User: The target is the bacterial arsenical resistance operon transcriptional repressor ArsD.

Target sequence: MKIEFYEPAMCCTTGLCGPSVDERLVRLNEDLRRLQAEEPGITVERYAINQRPFKFRDNADVYKLVTANGKKILPVTTVDGKVVKTRNYPSYDEMRAELDRGTHES

Starting binder: QSLSALYLRYNVKNKRDFKRFIRAIEREMGGAHADALKFLELILDLIDDEEFERSVESMAEDLIDYLESNQ

Co-folded model of the target and the binder:
Amino acid sequence: MKIEFYEPAMCCTTGLCGPSVDERLVRLNEDLRRLQAEEPGITVERYAINQRPFKFRDNADVYKLVTANGKKILPVTTVDGKVVKTRNYPSYDEMRAELDRGTHES
Amino acid sequence: QSLSALYLRYNVKNKRDFKRFIRAIEREMGGAHADALKFLELILDLIDDEEFERSVESMAEDLIDYLESNQ
Repeated sequence: MKIEFYEPAMCCTTGLCGPSVDERLVRLNEDLRRLQAEEPGITVERYAINQRPFKFRDNADVYKLVTANGKKILPVTTVDGKVVKTRNYPSYDEMRAELDRGTHES
Repeated sequence: QSLSALYLRYNVKNKRDFKRFIRAIEREMGGAHADALKFLELILDLIDDEEFERSVESMAEDLIDYLESNQ
């Protein structure tokens, strides 16, 4: 299972590099660490729009969302290429639900 | 002519320089990647100058990799 994050331009992914702590990124990193410890077979990739712009074209649904909505649609999260969240990061519970769905139906 | 050599010749420092580089690619390739290059111009308009300057090399590398993979 592969989780991909299509992210706005940012200094770093930790949430600690800017003038103030970005609690959304801190929570995400803690949730991802927990999720990967529980499920070591998952792959997580993160693409900032100002670093990997062509990753945003590689997924047709992400491409359409960005071209239609601009940067306000970010972050966008995909699980195995399927868009599961826009405008905000998924919670641990949302990511866990996607993992559990992959083992049963999707 | 390699796309990396072309990039080096343009000595890109800012968004205006990057857009000039994009136009040079369009001339060299006859419009084959017009939609991809148009998307990159959209991205340049969505990020500020500081965000661009921090990442210009990464963006150029990503573009060149894309173009070389899709020839």

Advisor: All structures and outcomes here are computational predictions, so whether a change helps, harms or preserves binding is computed rather than measured.

User: What does Y66V do? The binder's Y66, in helix 4, rests on the target's F54 and hydrogen-bonds to R57.

Advisor: The variant is expected to be a weaker binder. Valine still touches F54, but the hydrogen bond goes, as do several helix 3 contacts. A small side chain probably covers F54 less well than a ring.

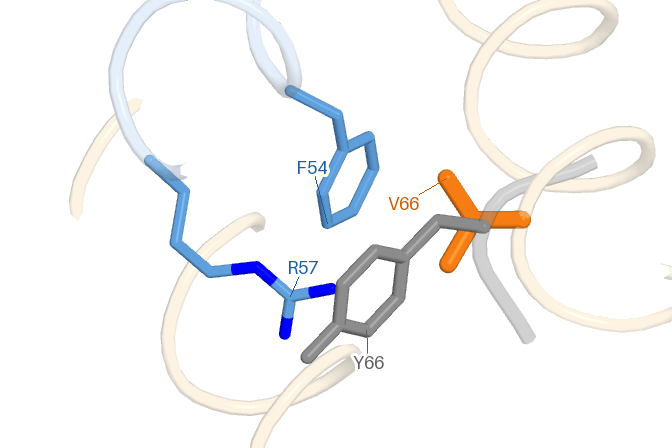
Y66V beside the target's F54 and R57, with the old side chain gray, the new one orange and target residues blue. Throughout, dashed lines are the polar contacts of just the one model drawn; the discussion ignores those that don't recur across predictions.

User: What about I43M with L46I, in helix 3? I43 touches the target's I49 and P53, while L46 meets G70 and makes a backbone hydrogen bond to K71.

Advisor: Predicted binding is about the same, so neither is kept. M43 trades P53 for the target's V66, and I46 only rests against K71. The binder's D48 gains a salt bridge to K71, perhaps offsetting the losses.

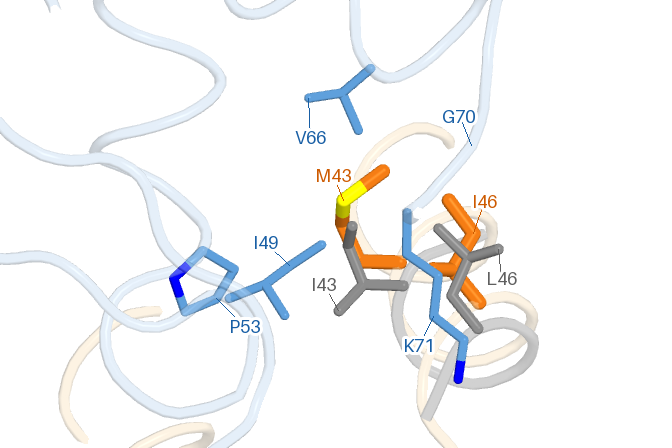
I43M and L46I with the target's I49, P53, V66, G70 and K71.

User: And L40F with M59F? L40, in helix 3, lies against the target's P53 and F54, and M59, in helix 4, against N50 and P53.

Advisor: The modelled interface deteriorates sharply. Both rings keep those partners, but backbone hydrogen bonds to the target's K71 and N50 disappear, and the binder's L63 leaves F54. Added bulk may wedge the surfaces apart, though either substitution could be responsible.

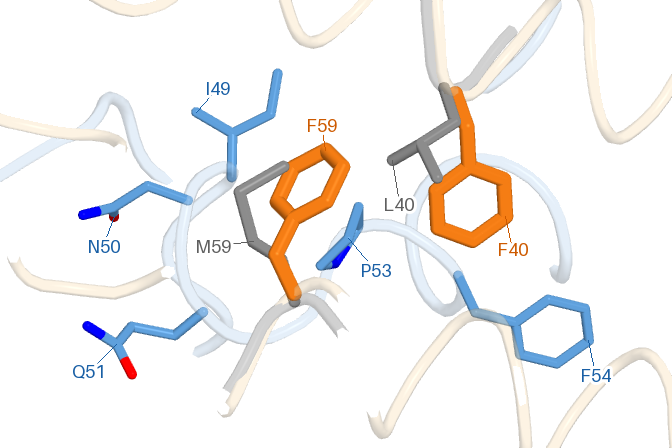
L40F and M59F near the target's N50, P53 and F54.

User: The binder's I47, in the loop between helices 3 and 4, touches the target's N50. How does I47M fare?

Advisor: It is disfavored by the calculation. Methionine still reaches N50, but the binder's E51 and S55 each lose a hydrogen bond to that residue, and M59 slips off P53. An unbranched side chain may support this corner less well.

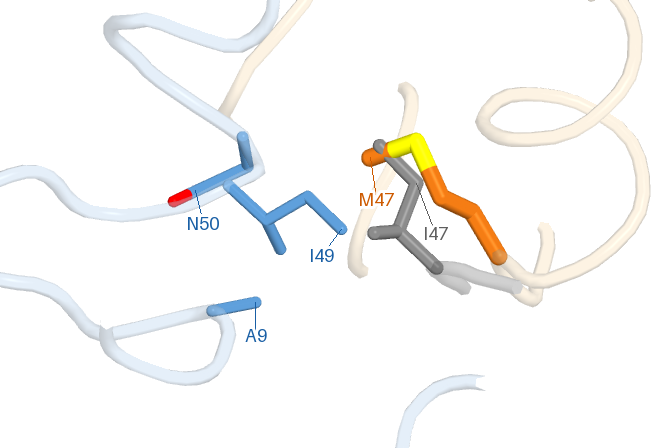
I47M with the target's A9, I49 and N50.

User: What of D35E, in helix 3, where the aspartate only grazes the target's R57 and Y63?

Advisor: The calculation finds no real difference, and D35 stays. Glutamate remains just as peripheral. The binder's Y66 loses its hydrogen bond to R57, which suggests that bond matters little.

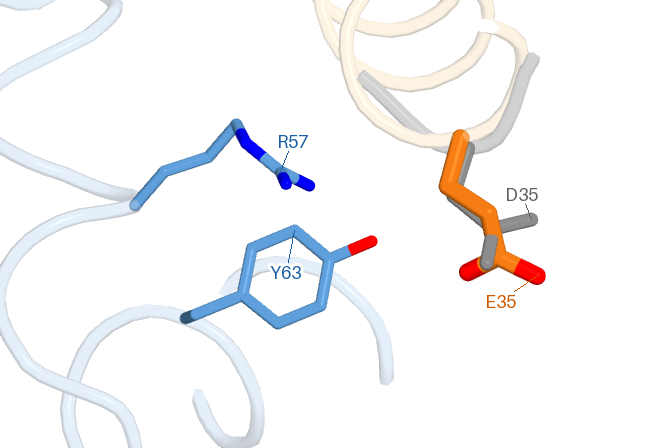
D35E near the target's R57 and Y63.

User: How about L40Y alone, replacing the leucine on the target's P53 and F54?

Advisor: It is predicted to destabilize the complex severely. Tyrosine touches the same pair, but the binder's A36 parts from R57 and F39 from T67. An aromatic ring here seems too large for helix 3 to sit properly.

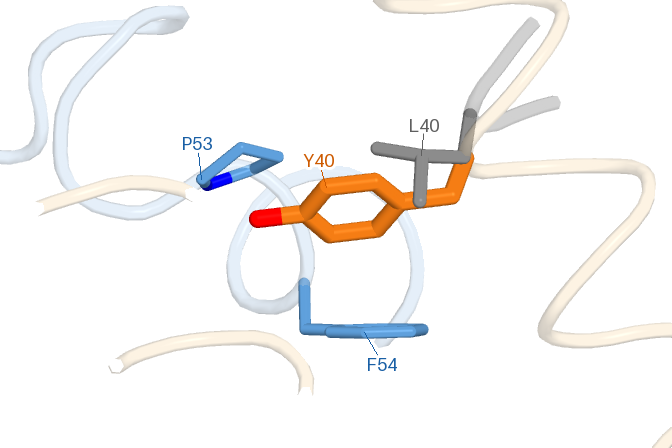
L40Y against the target's P53 and F54.

User: Now L42S with D62R. L42, in helix 3, touches the target's T67. D62, in helix 4, lies along R52, P53 and F54, with a salt bridge to R52 and a hydrogen bond to the F54 backbone.

Advisor: A weaker binder is expected. S42 has no lasting target contact, and R62 loses both polar interactions while placing a positive charge beside R52. Repulsion is a plausible cause, but its effect cannot be separated from the loss of the leucine.

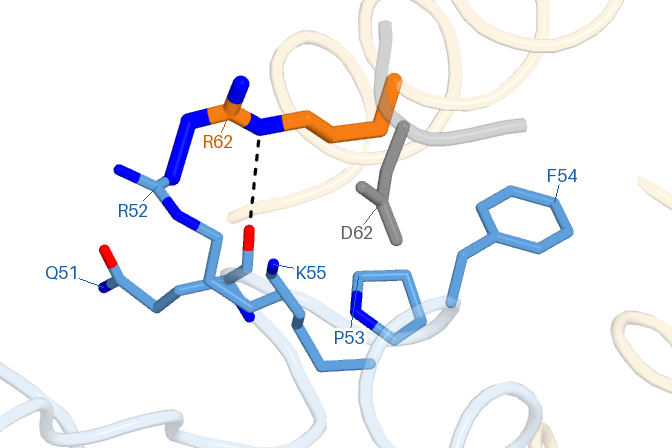
D62R near the target's R52, P53 and F54.

User: What happens with S55G? This helix 4 serine sits against the target's N50 and hydrogen-bonds to its side chain and backbone.

Advisor: The modelled interface improves, and this becomes the working design. Glycine hardly meets N50, and the binder's I47 also draws away from it, but E51 gains a salt bridge to the target's K71. Removing the side chain may allow a small shift worth more than the serine's hydrogen bonds.

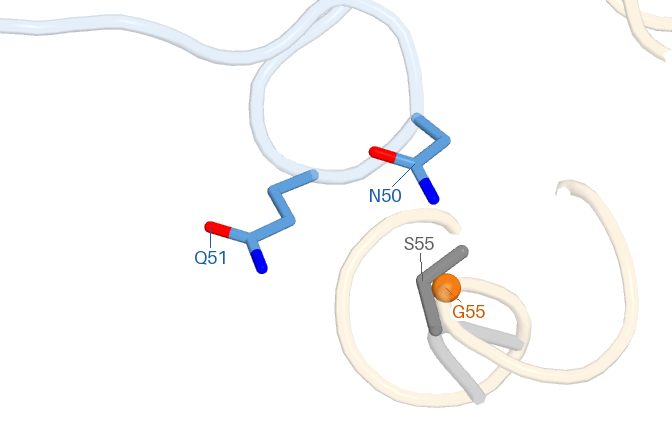
S55G beside the target's N50 and Q51.

User: With G55 in place, what about F39Y and I47Y? F39, in helix 3, contacts the target's F56, R57, Y63 and T67, while I47 now just brushes I49, N50 and K71.

Advisor: The pair is strongly disfavored by the calculation. Y39 hydrogen-bonds to the P53 backbone and touches F54, leaving F56 and T67. Y47 bonds to the backbone of I49 and N50, while the binder's I43 loses P53. The new hydrogen bonds apparently do not repay the disturbed packing, though neither tyrosine can be singled out.

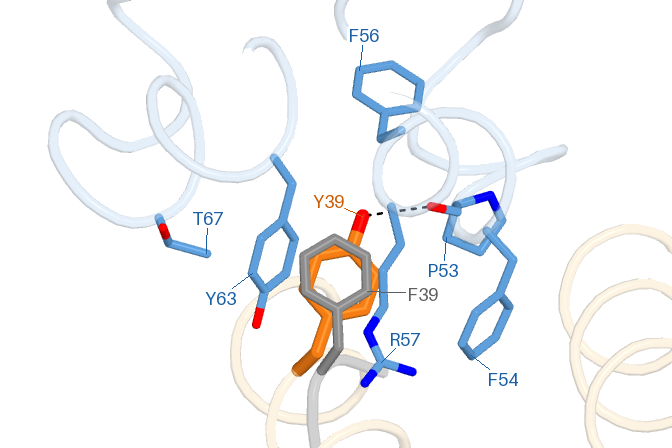
F39Y among the target's P53, F54, F56, R57, Y63 and T67.

User: And L40Q with S58F? L40 lies on the target's P53 and F54, and S58, in helix 4, on Q51.

Advisor: The predicted stability is essentially unchanged, and the working design stands. Q40 keeps only F54, the binder's F39 picks up P53, and F58 rests on Q51. Unless the two effects cancel, position 40 seems to accept a slender polar side chain more readily than a ring.

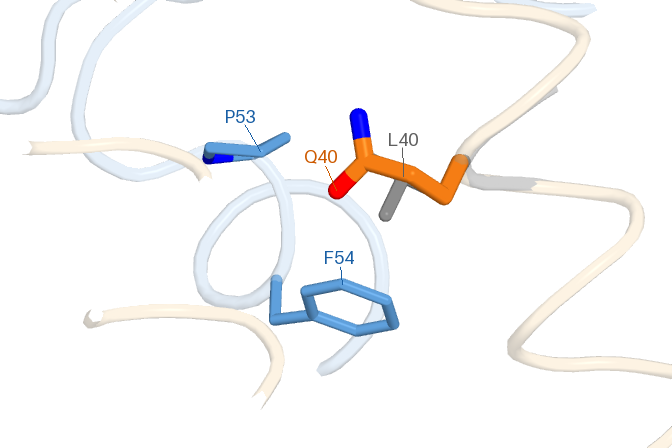
L40Q beside the target's P53 and F54.

User: What do I43V and I47L do together? I43 contacts the target's I49 and P53, and I47 skims I49, N50 and K71.

Advisor: The variant is expected to be a stronger binder, and both substitutions join G55 in the working design. V43 keeps both partners with a smaller side chain, and L47 settles onto N50. The pair may simply fit more snugly, but the contribution of each is unknown.

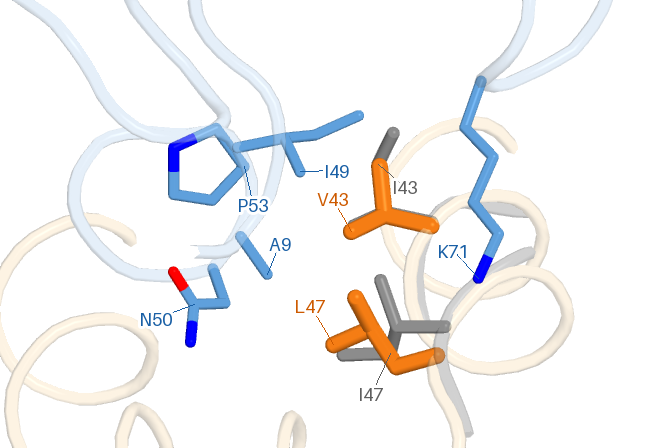
I43V and I47L near the target's I49, N50, P53 and K71.

User: How does S58Q compare, given the serine's contact with the target's Q51?

Advisor: The modelled interface holds level, so serine stays. Glutamine keeps the contact and adds a hydrogen bond to Q51. That bond may gain little because water can satisfy the same groups.

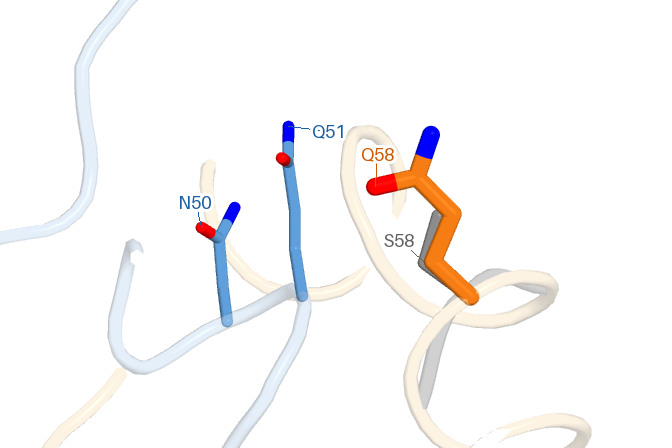
S58Q with the target's N50 and Q51.

User: What about D35F with L47M? D35 is at the fringe of the target's R57 and Y63, and L47 rests on N50.

Advisor: Together they are predicted to destabilize the complex. F35 only grazes R57 and M47 still touches N50, so the contacts explain little. Methionine is a suspect because it was disfavored here before, but F35 may contribute.

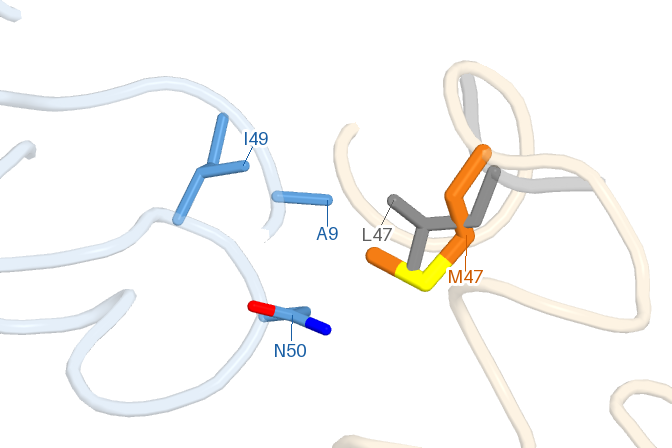
L47M near the target's A9, I49 and N50.

User: And Y7F with G55S? Y7, in helix 1, has no consistent target contact, and G55 scarcely reaches the target's N50.

Advisor: The modelled interface deteriorates. F7 also stays clear of the target. S55 regains its hydrogen bonds to N50, while the binder's E51 loses its salt bridge to K71. This mirrors S55G and points to the serine, although an effect of F7 on the fold is possible.

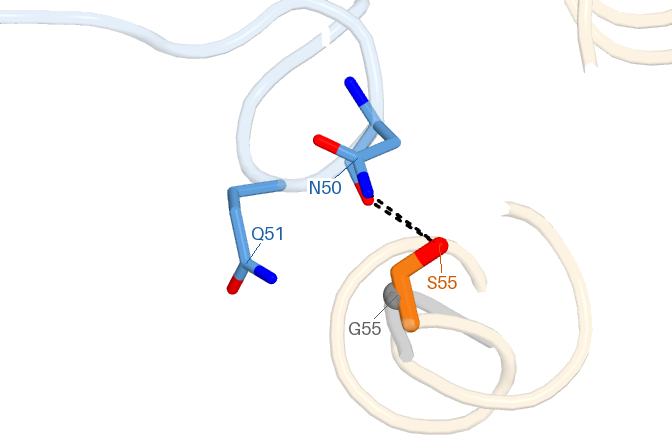
G55S beside the target's N50 and Q51.

User: What does Y66R do? In the working design, this tyrosine contacts just the target's F54.

Advisor: The calculation disfavors it. Arginine keeps F54 and forms a salt bridge with the target's D58, but comes close to the positively charged R57. Since valine was also disfavored, losing the aromatic ring may be the shared problem, with repulsion an added cost here.

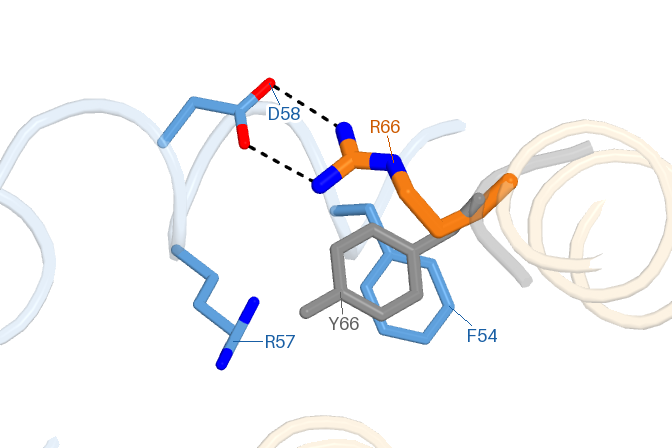
Y66R with the target's F54, R57 and D58.

User: What about F39Y with L40Y? F39 nestles among the target's F56, R57, Y63, V66 and T67, and L40 covers P53 and F54.

Advisor: This is expected to be a weaker binder. Y39 again hydrogen-bonds to the P53 backbone, giving up F56, V66 and T67. Y40 keeps its partners, and the binder's A36 loses R57. The hydroxyl may draw ring 39 out of its site, but L40Y was disfavored alone and could account for the decline.

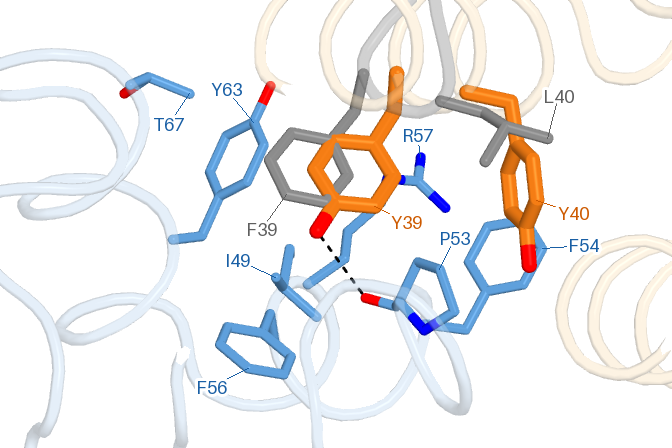
F39Y and L40Y with the target's P53, F54, F56, R57, Y63 and T67.

User: Which design comes out best overall?

Advisor: The one carrying I43V, I47L and S55G. It is predicted to bind more strongly than the start, and its interface is modelled with confidence.

Final binder: QSLSALYLRYNVKNKRDFKRFIRAIEREMGGAHADALKFLELVLDLLDDEEFERGVESMAEDLIDYLESNQ

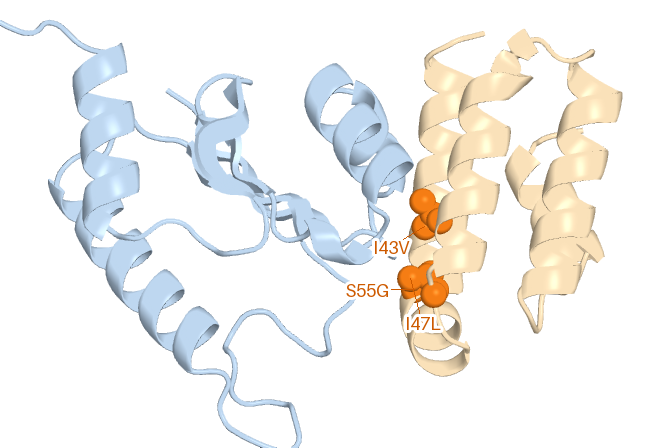
The whole final complex, with the target pale blue, the binder pale orange and the side chains that differ from the start as orange spheres.

User: So what does this target want from a binder?

Advisor: The predictions favor close, mostly nonpolar packing from helices 3 and 4. The binder's F39 fills the site formed by the target's F56, R57, Y63, V66 and T67. The target's P53 and F54 are covered by aliphatic side chains at binder positions 40, 43, 59 and 63, and by an aromatic ring at 66. Near the target's I49 and N50, the favored combination is valine at 43, leucine at 47 and glycine at 55.

The best model also pairs acidic binder residues with basic target residues, D62 with R52 and E51 with K71. Binder position 58 appears tolerant, and 35 accepts either acid.

The calculations argue against a ring at 40, methionine at 47, and valine or arginine at 66. Tyrosine at 39 or 47, phenylalanine at 59, serine at 42 and arginine at 62 are also suspect, though each appears only in a disfavored pair. Extra hydrogen bonds alone bring no dependable predicted gain, and fit seems to count for more.